# Designing a minibinder for a Sphingomonas protein

Target sequence: MGYQISWLAAKTPKATLLDALRLTDTGVPDDANEAPFCVAELPAGWSIVWSNDMEWATCSLVGNLAATTPVVAFLVGEGIEVSAVTYAGPDGNWHVGHGMEDDGKLTGEWPAALAKVALAAKSPFDIPIDLAFALTGYEYSRFGYEWGEVRFTAATAADRTGPTAGNR

Starting binder sequence: MAVAELVTEYDDGEATKKQIFRLPDGTYKAVEIELEIVGDLVRVRSDYEIVDEEEAERLIAELERMDEELRRRRRRR

Computed backbone of the complex, before any changes:
């Protein structure tokens, strides 16, 4: 078994990220990530939304937010050895994927300042994971950090049934 | 289910990393990772080959020789 999830992080206040995603923070603790969505604050101004849907997180979900602040979309499917990270920001976009098209193959480009991440990684599968950590300070299977703990709360769709009627 | 186990690796610290993993089914996965710095970006590429135990033993010995030679060169500097 293993994780099959995605998450989206942006260097922005939690409320801003949730508004862009049309989600509402319930305030109910969910550190086990059991709800379909959960949200947390990270250090250095990052906020993160976790989804138990591996295919959910894409940078386009937050509209034009990436034009003003860094956004990171990450996915992992441990059972099928897939991992990927996408960065979008005012300074450009890049993507690194493992197993996305062909099993066991890694492709992508990222800033040269992070080149040592690839050399320090335990396997090609871990490279997108380690890049996401280098960018945001968050690693999905890790619960304790030097700065503390990630404290997730459940989030729900702000208006899941309304947009169909009002999206005209 | 048992996961792939890293048996050995060669890492020149600059552009090339090679790894041998033992798979749960008794075969081995030989991985090569190449990095190329292009301006402000690094481009990465990896590929792999599944090999039997006999081939894996040969590759492991070769990677160990390459690693020893790399460390010898660095100690002389």
């Amino acid at each position: 078994m293993g994780y099959q999830i995605s998450w989206l992080a942006a260097k922005t206040p939690k409320a801003t990220l949730l508004d862009a995603l049309r989600l509402t923070d319930t305030g109910v603790p969910d550190d086990a990530n059991e709800a379909p969505f959960c949200v947390a604050e990270l250090p250095a101004g990052w906020s993160i939304v976790w989804s138990n849907d591996m295919e959910w997180a894409t940078c386009s979900l937050v509209g034009n937010l990436a034009a003003t602040t860094p956004v990171v979309a990450f996915l992992v499917g441990e059972g099928i050895e897939v991992s990927a990270v996408t960065y979008a920001g005012p300074d450009g976009n890049w993507h690194v994927g493992h197993g996305m098209e062909d099993d066991g193959k890694l492709t992508g480009e990222w800033p040269a300042a992070l080149a040592k991440v690839a050399l320090a990684a335990k396997s090609p599968f871990d490279i997108p994971i380690d890049l996401a950590f280098a960018l945001t300070g968050y690693e999905y299977s890790r619960f304790g950090y030097e700065w503390g703990e990630v404290r997730f709360t459940a989030a729900t769709a702000a208006d899941r049934t309304g947009p169909t009627a009002g999206n005209r | 289910m048992a996961v792939a186990e890293l048996v050995t690796e060669y890492d020149d610290g600059e552009a090339t990393k090679k790894q041998i993993f033992r798979l749960p089914d008794g075969t081995y996965k030989a991985v090569e990772i190449e990095l190329e710095i292009v301006g402000d970006l690094v481009r990465v590429r990896s590929d792999y080959e599944i090999v039997d135990e006999e081939e894996a033993e040969r590759l492991i010995a070769e990677l160990e020789r390459m690693d020893e030679e790399l460390r010898r060169r660095r100690r002389r500097r």

The target is a protein from an unclassified Sphingomonas with a putative pyridoxamine 5'-phosphate oxidase domain. The 77-residue binder lays its fourth strand alongside target residues G104 to A112, pairing backbone to backbone. Its second and third strands face the target's helical and loop segment from A118 to P124, and also reach target E81.

All structures and binding effects described here are inferred by computation, not observed in experiments. Each mutant is made from, and compared with, the working design, meaning the best one so far.

## Y48N

Binder Y48, on the fourth strand, rests against target G104. What happens when it becomes asparagine?

The mutant is predicted to bind more weakly, and the mutation is dropped. No reliable bound structure emerges. Glycine leaves its backbone exposed for a ring to lie against, and a small polar amide may cover it less well.

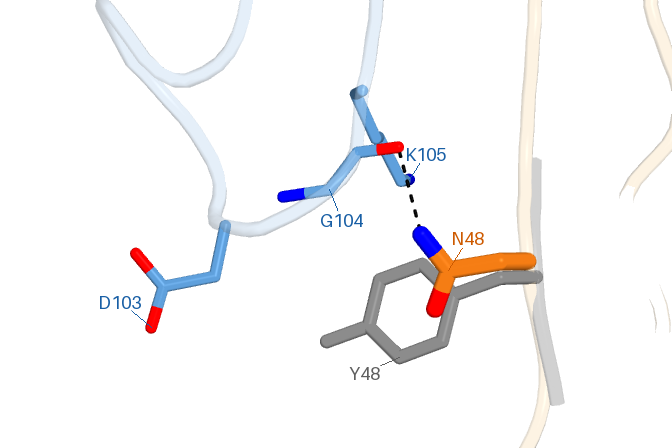
Y48N beside target D103, G104 and K105, with the old side chain gray, the new one orange and target residues blue. Throughout, dashed lines are the polar contacts of just the one model drawn; the discussion ignores those that don't recur across predictions.

## K17R

From the second strand, binder K17 hydrogen-bonds to the backbone of target L119 and A121. How does arginine compare?

Predicted binding is about the same, so lysine stays. Arginine bonds to the backbone of target A118 and A121 and leans on L119. Both side chains can donate hydrogen bonds to carbonyls at a helix end, and here the rearranged contacts seem to balance out.

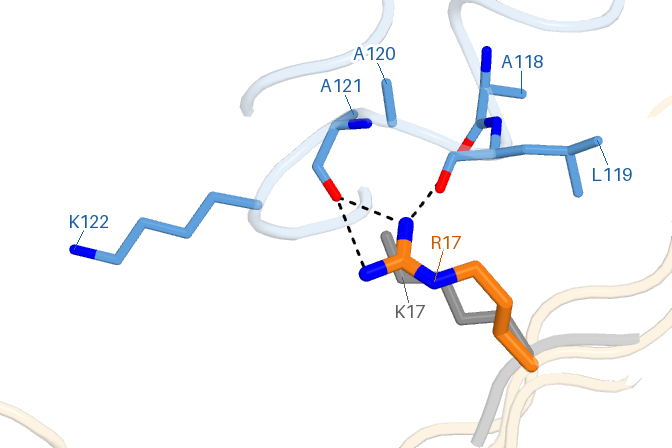
K17R with target residues A118 to K122.

## V44H

Binder V44, on the fourth strand, nestles against target L106, G108 and W110 and pairs with the backbone of G108. What does histidine do here?

The modelled interaction gets much weaker, and valine is retained. The mutant has no dependable placement on the target. A larger, polar ring probably fits this hydrophobic spot poorly, and may disturb the strand pairing too.

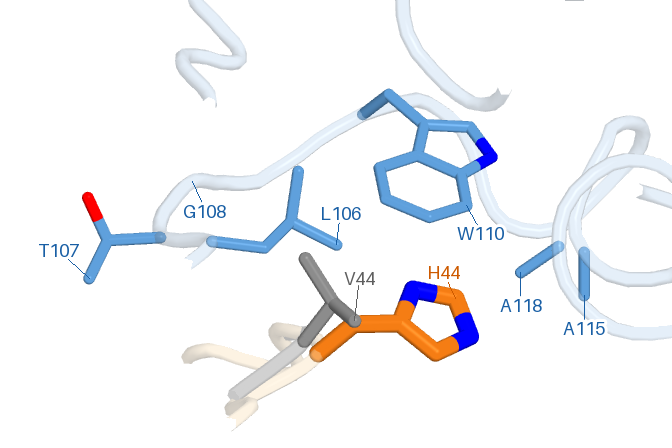
V44H, overlaid on the earlier design's pose, with target L106, G108 and W110 among the residues shown.

## Y48P

Binder Y48 still lies against target G104. How does proline fare in its place?

This is a predicted gain, and Y48P enters the working design. Proline keeps the G104 contact. Binder S46 now packs against target L106 but gives up a hydrogen bond to its backbone, and the salt bridge from binder K29 to target E81 is lost. Taken with the asparagine result, this suggests that a nonpolar ring suits the position, and proline may also stiffen the binder's backbone.

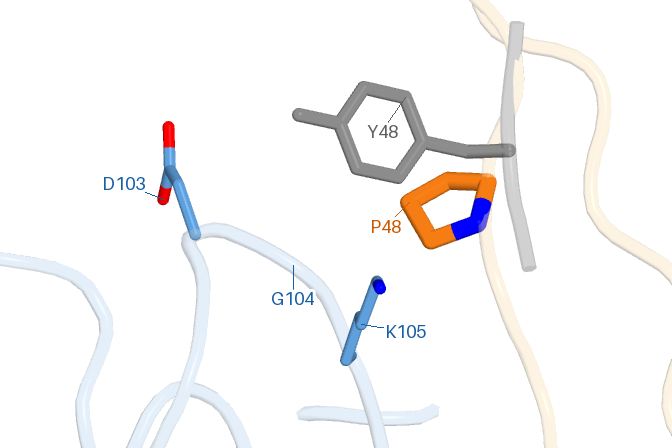
Y48P next to target D103, G104 and K105.

## R45V

Binder R45, on the fourth strand, lies against target T107. What follows from swapping it for valine?

The mutant is expected to be a stronger binder and becomes the working design. Valine preserves the T107 contact. Elsewhere, binder L35 reaches target W110, while binder I33 leaves target P124. Removing a positive charge near target K105 may help, as may valine's preference for strands.

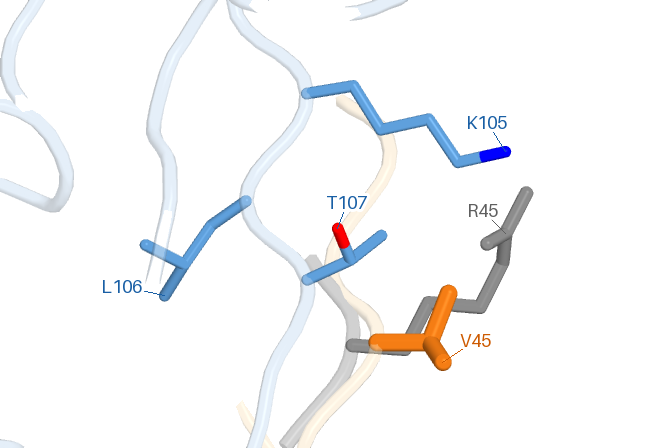
R45V alongside target K105, L106 and T107.

## L35A

On the third strand, binder L35 sits among target W110, A115, A118 and L119. What is the effect of trimming it to alanine?

The result is a large predicted loss, so leucine remains. The bound arrangement becomes uncertain. Alanine's methyl group is probably too short to fill the hydrophobic space between the target's strand and helix.

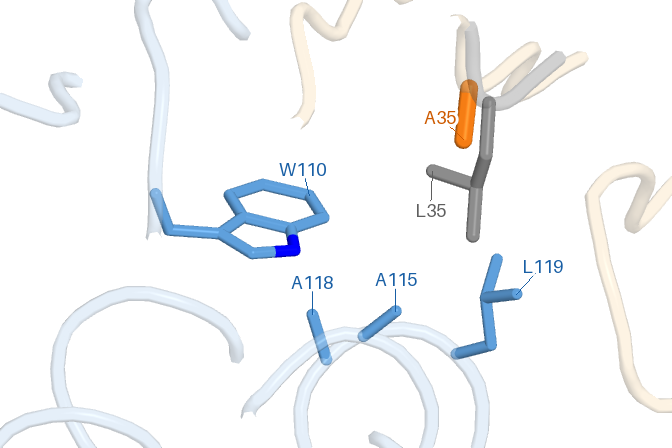
L35A with target W110, A115, A118 and L119.

## V45E

Binder position 45, now valine, touches target T107. How does glutamate perform there?

The modelled interaction gets stronger, and V45E is carried forward with Y48P. Glutamate packs against target T107 and K105 and forms a salt bridge with the latter, while binder V44 gains contact with T107. Predictions improve as this position goes from positive to neutral to negative, which points to the charge of target K105 as the likely influence.

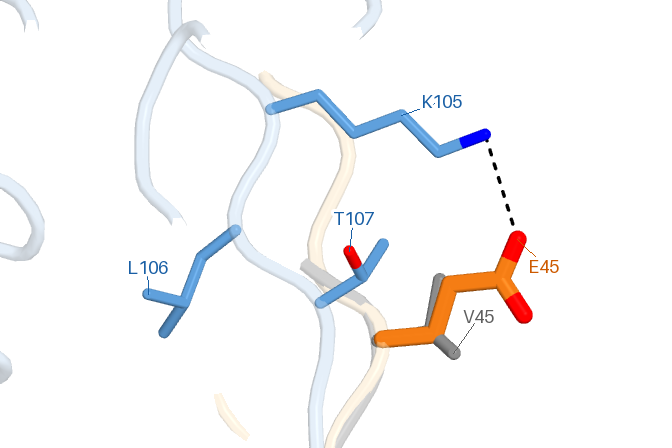
V45E alongside target K105, L106 and T107.

## L35A with E45 present

In the current working design, binder L35 contacts target W110, A115 and L119. What does alanine do in this setting?

The mutant is predicted to bind far worse and is set aside. Once again, no trustworthy complex is found. The salt bridge on the neighboring strand apparently cannot make up for the missing hydrophobic bulk.

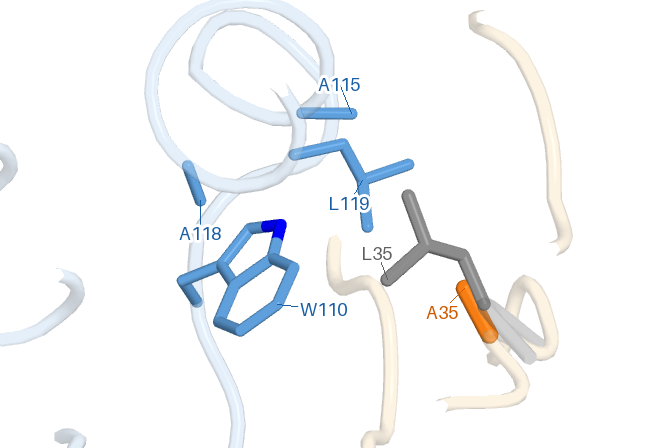
L35A among target W110, A115, A118 and L119.

## K29L

Binder K29, on the third strand, now only grazes target E81. What if it becomes leucine?

Predicted binding gets much weaker, and lysine is kept. Leucine makes no lasting contact with the target, and binder K17 loses a hydrogen bond that it has been making to the backbone of target A118. A positive charge near E81 may help even without a firm salt bridge, but so faint a contact does not explain the size of the loss.

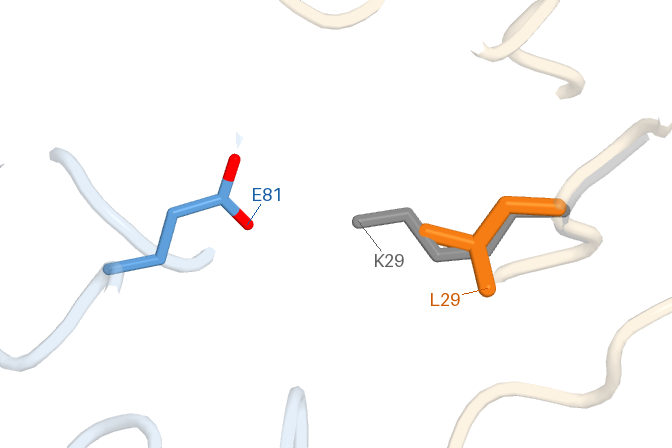
K29L near target E81.

## A2P

Binder A2 lies in the loop at the start of the chain, with no consistent target contact. Does proline make a difference?

The modelled interaction is essentially unchanged, and the mutation is not adopted. Proline just brushes target E81, probably too lightly to matter.

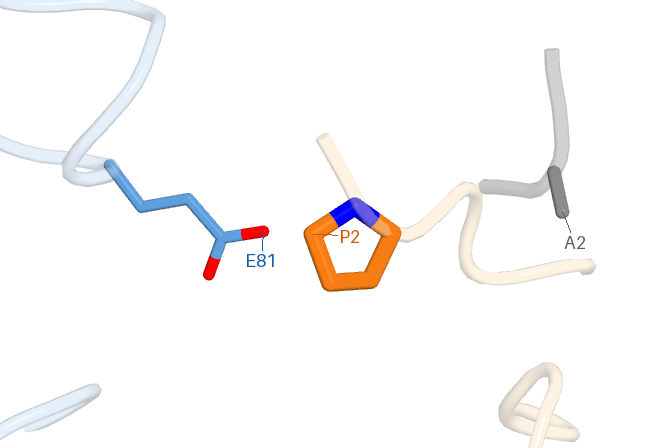
A2P near target E81, with the old binder overlaid on the new pose.

## F21Y

Binder F21, on the second strand, packs against target S123. What comes of adding a hydroxyl to make tyrosine?

The mutant is expected to be a much weaker binder, so phenylalanine stays. Tyrosine hydrogen-bonds to the backbone of target K122, but the S123 packing disappears, as does the bond from binder K17 to target A118. Satisfying the hydroxyl may shift the ring and its neighbors, costing more than the new bond supplies.

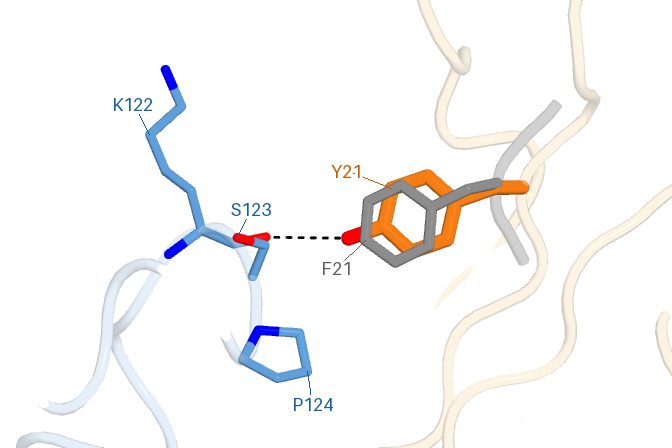
F21Y with target K122, S123 and P124.

## L41N

Binder L41, on the fourth strand, lies against target E109 and W110. How does asparagine compare?

There is no clear predicted gain or loss, and leucine is retained. Asparagine keeps both contacts and adds a hydrogen bond to target E109. That bond may simply offset the hydrophobic surface given up, leaving a position that accepts either kind of side chain.

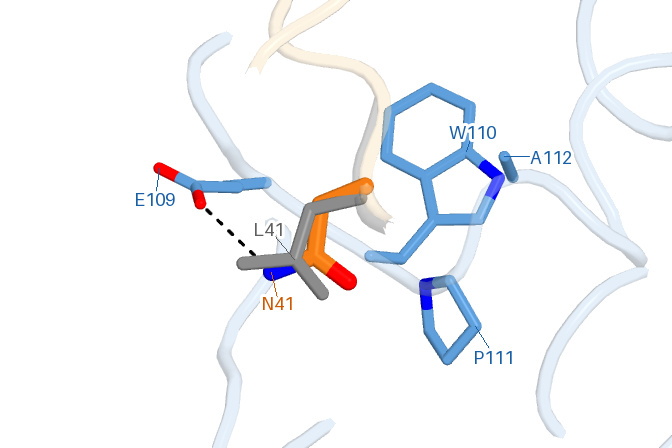
L41N beside target residues E109 to A112.

## K17R with E45 and P48 present

Binder K17 now bonds to the backbone of target A118, L119 and A121 and packs against L119. What does arginine do in this version of the binder?

It is predicted to bind far more weakly, and lysine stays. Arginine keeps the bonds to target L119 and A121 but loses the A118 bond and the L119 packing. Binder Q19 and F21 also lose their contacts with target K122 and S123, respectively. The same swap was neutral in the starting design, so lysine may have since settled into a closer fit that the bulkier guanidinium group disrupts.

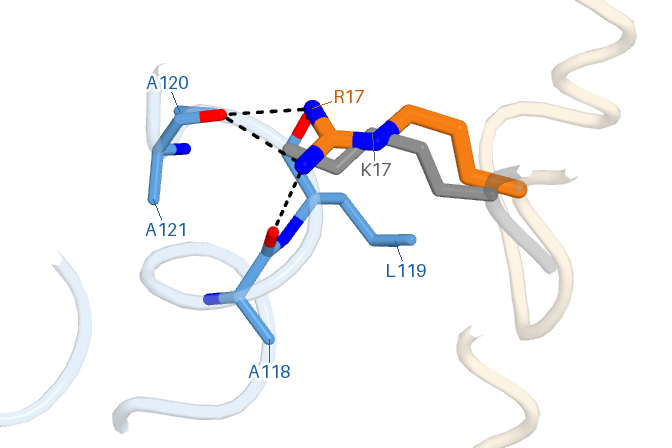
K17R with target residues A118 to A121.

## V42N

Binder V42, on the fourth strand, pairs with the backbone of target W110 and packs against W110, A112 and A115. What happens with asparagine?

A large predicted loss follows, and the mutation is discarded. Asparagine retains all of these contacts, although binder K17 loses its bond to target A118. The likely cost is placing a polar amide among nonpolar side chains. Unlike neighboring position 41, this one has no glutamate contact to satisfy it.

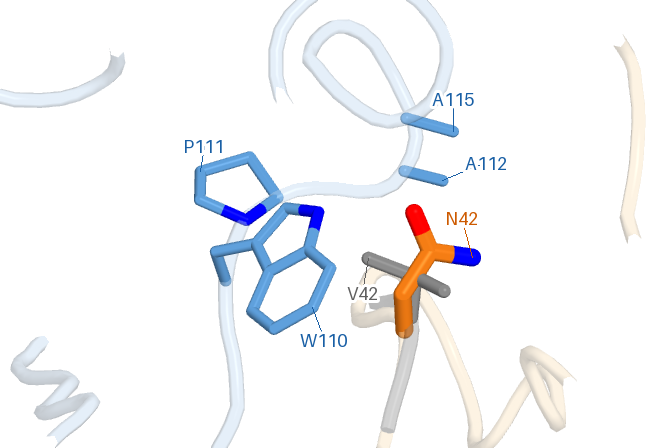
V42N against target W110, P111, A112 and A115.

## M1G

Binder M1, at the tip of the opening loop, has no persistent contact with the target. What does glycine do there?

The mutant is predicted to bind more tightly, and M1G joins the working design. Glycine makes no regular target contact either, but other binder residues shift. V7 meets target L119, and Y10 packs against target A115 and bonds to its backbone. Binder L35 loses its packing with target A115 and L119, and binder E45 its packing with target K105. Any benefit seems indirect, and the contacts do not show how it arises.

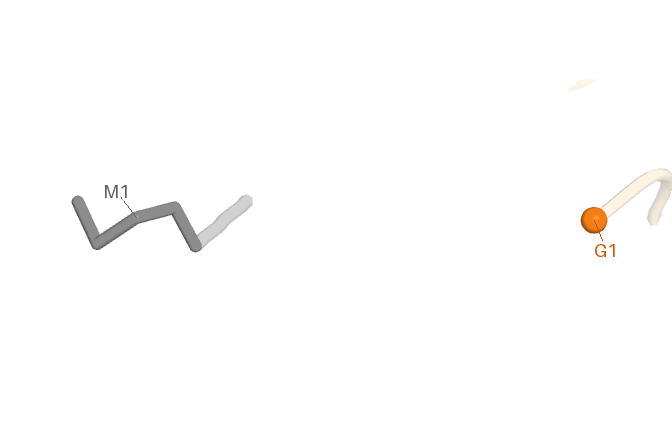
M1G, with the old binder overlaid on the new pose and no target residue close enough to draw.

## A2P with G1 present

Binder A2, now following glycine, still has no steady partner on the target. How does proline fare here?

Predicted binding stays about level, so alanine remains. Proline skims target K122, and binder L35 regains contact with target L119. Position 2 again appears peripheral to the interface.

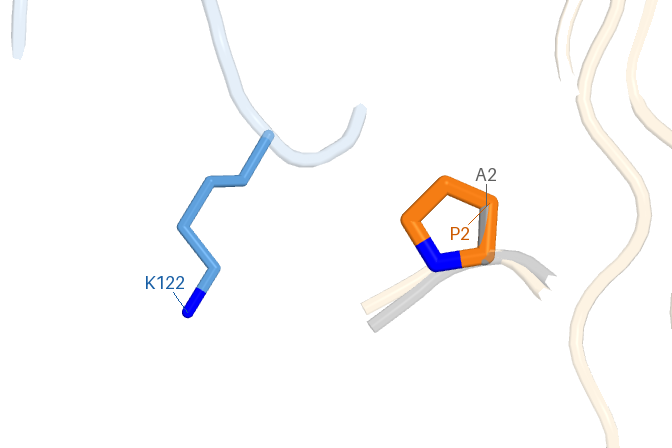
A2P near target K122.

## The resulting design

The best design carries M1G+V45E+Y48P, where V45 was arginine in the original sequence. It is predicted to bind far better than the starting design, and its interface is modelled with confidence.

Final binder sequence: GAVAELVTEYDDGEATKKQIFRLPDGTYKAVEIELEIVGDLVRVESDPEIVDEEEAERLIAELERMDEELRRRRRRR

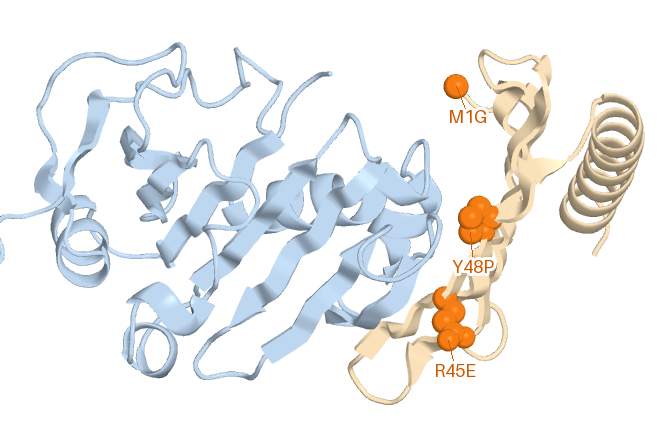
The final complex, with the target pale blue, the binder pale orange and side chains that differ from the start as orange spheres.

## What this target wants from a binder

The predictions favor a binder strand that pairs with the backbone of target L106, G108, W110 and A112, backed by hydrophobic side chains around target W110. Binder V42 and V44 supply compact nonpolar groups, and L35 supplies the reach toward the target's helix. Polar replacements at 42 or 44, or alanine at 35, bring large predicted losses.

Near target G104 and K105, the models prefer proline at binder position 48 and glutamate at 45, and disfavor asparagine at 48. The E45 salt bridge is absent from the final model, where binder D47 pairs with target K105, so a generally acidic surface here may matter more than any particular pairing. Binder R43 and K29 offer positive charge to target E109 and E81, and leucine at 29 is strongly disfavored.

At the end of the target's helix, the predictions favor binder K17 for bonding to the backbone and F21 for packing against target S123 and P124. Tyrosine at 21 is best avoided, as is arginine at 17 in the improved binder. Binder positions 2 and 41 tolerate the replacements tried, and glycine is favored over methionine at position 1 for reasons that remain unclear.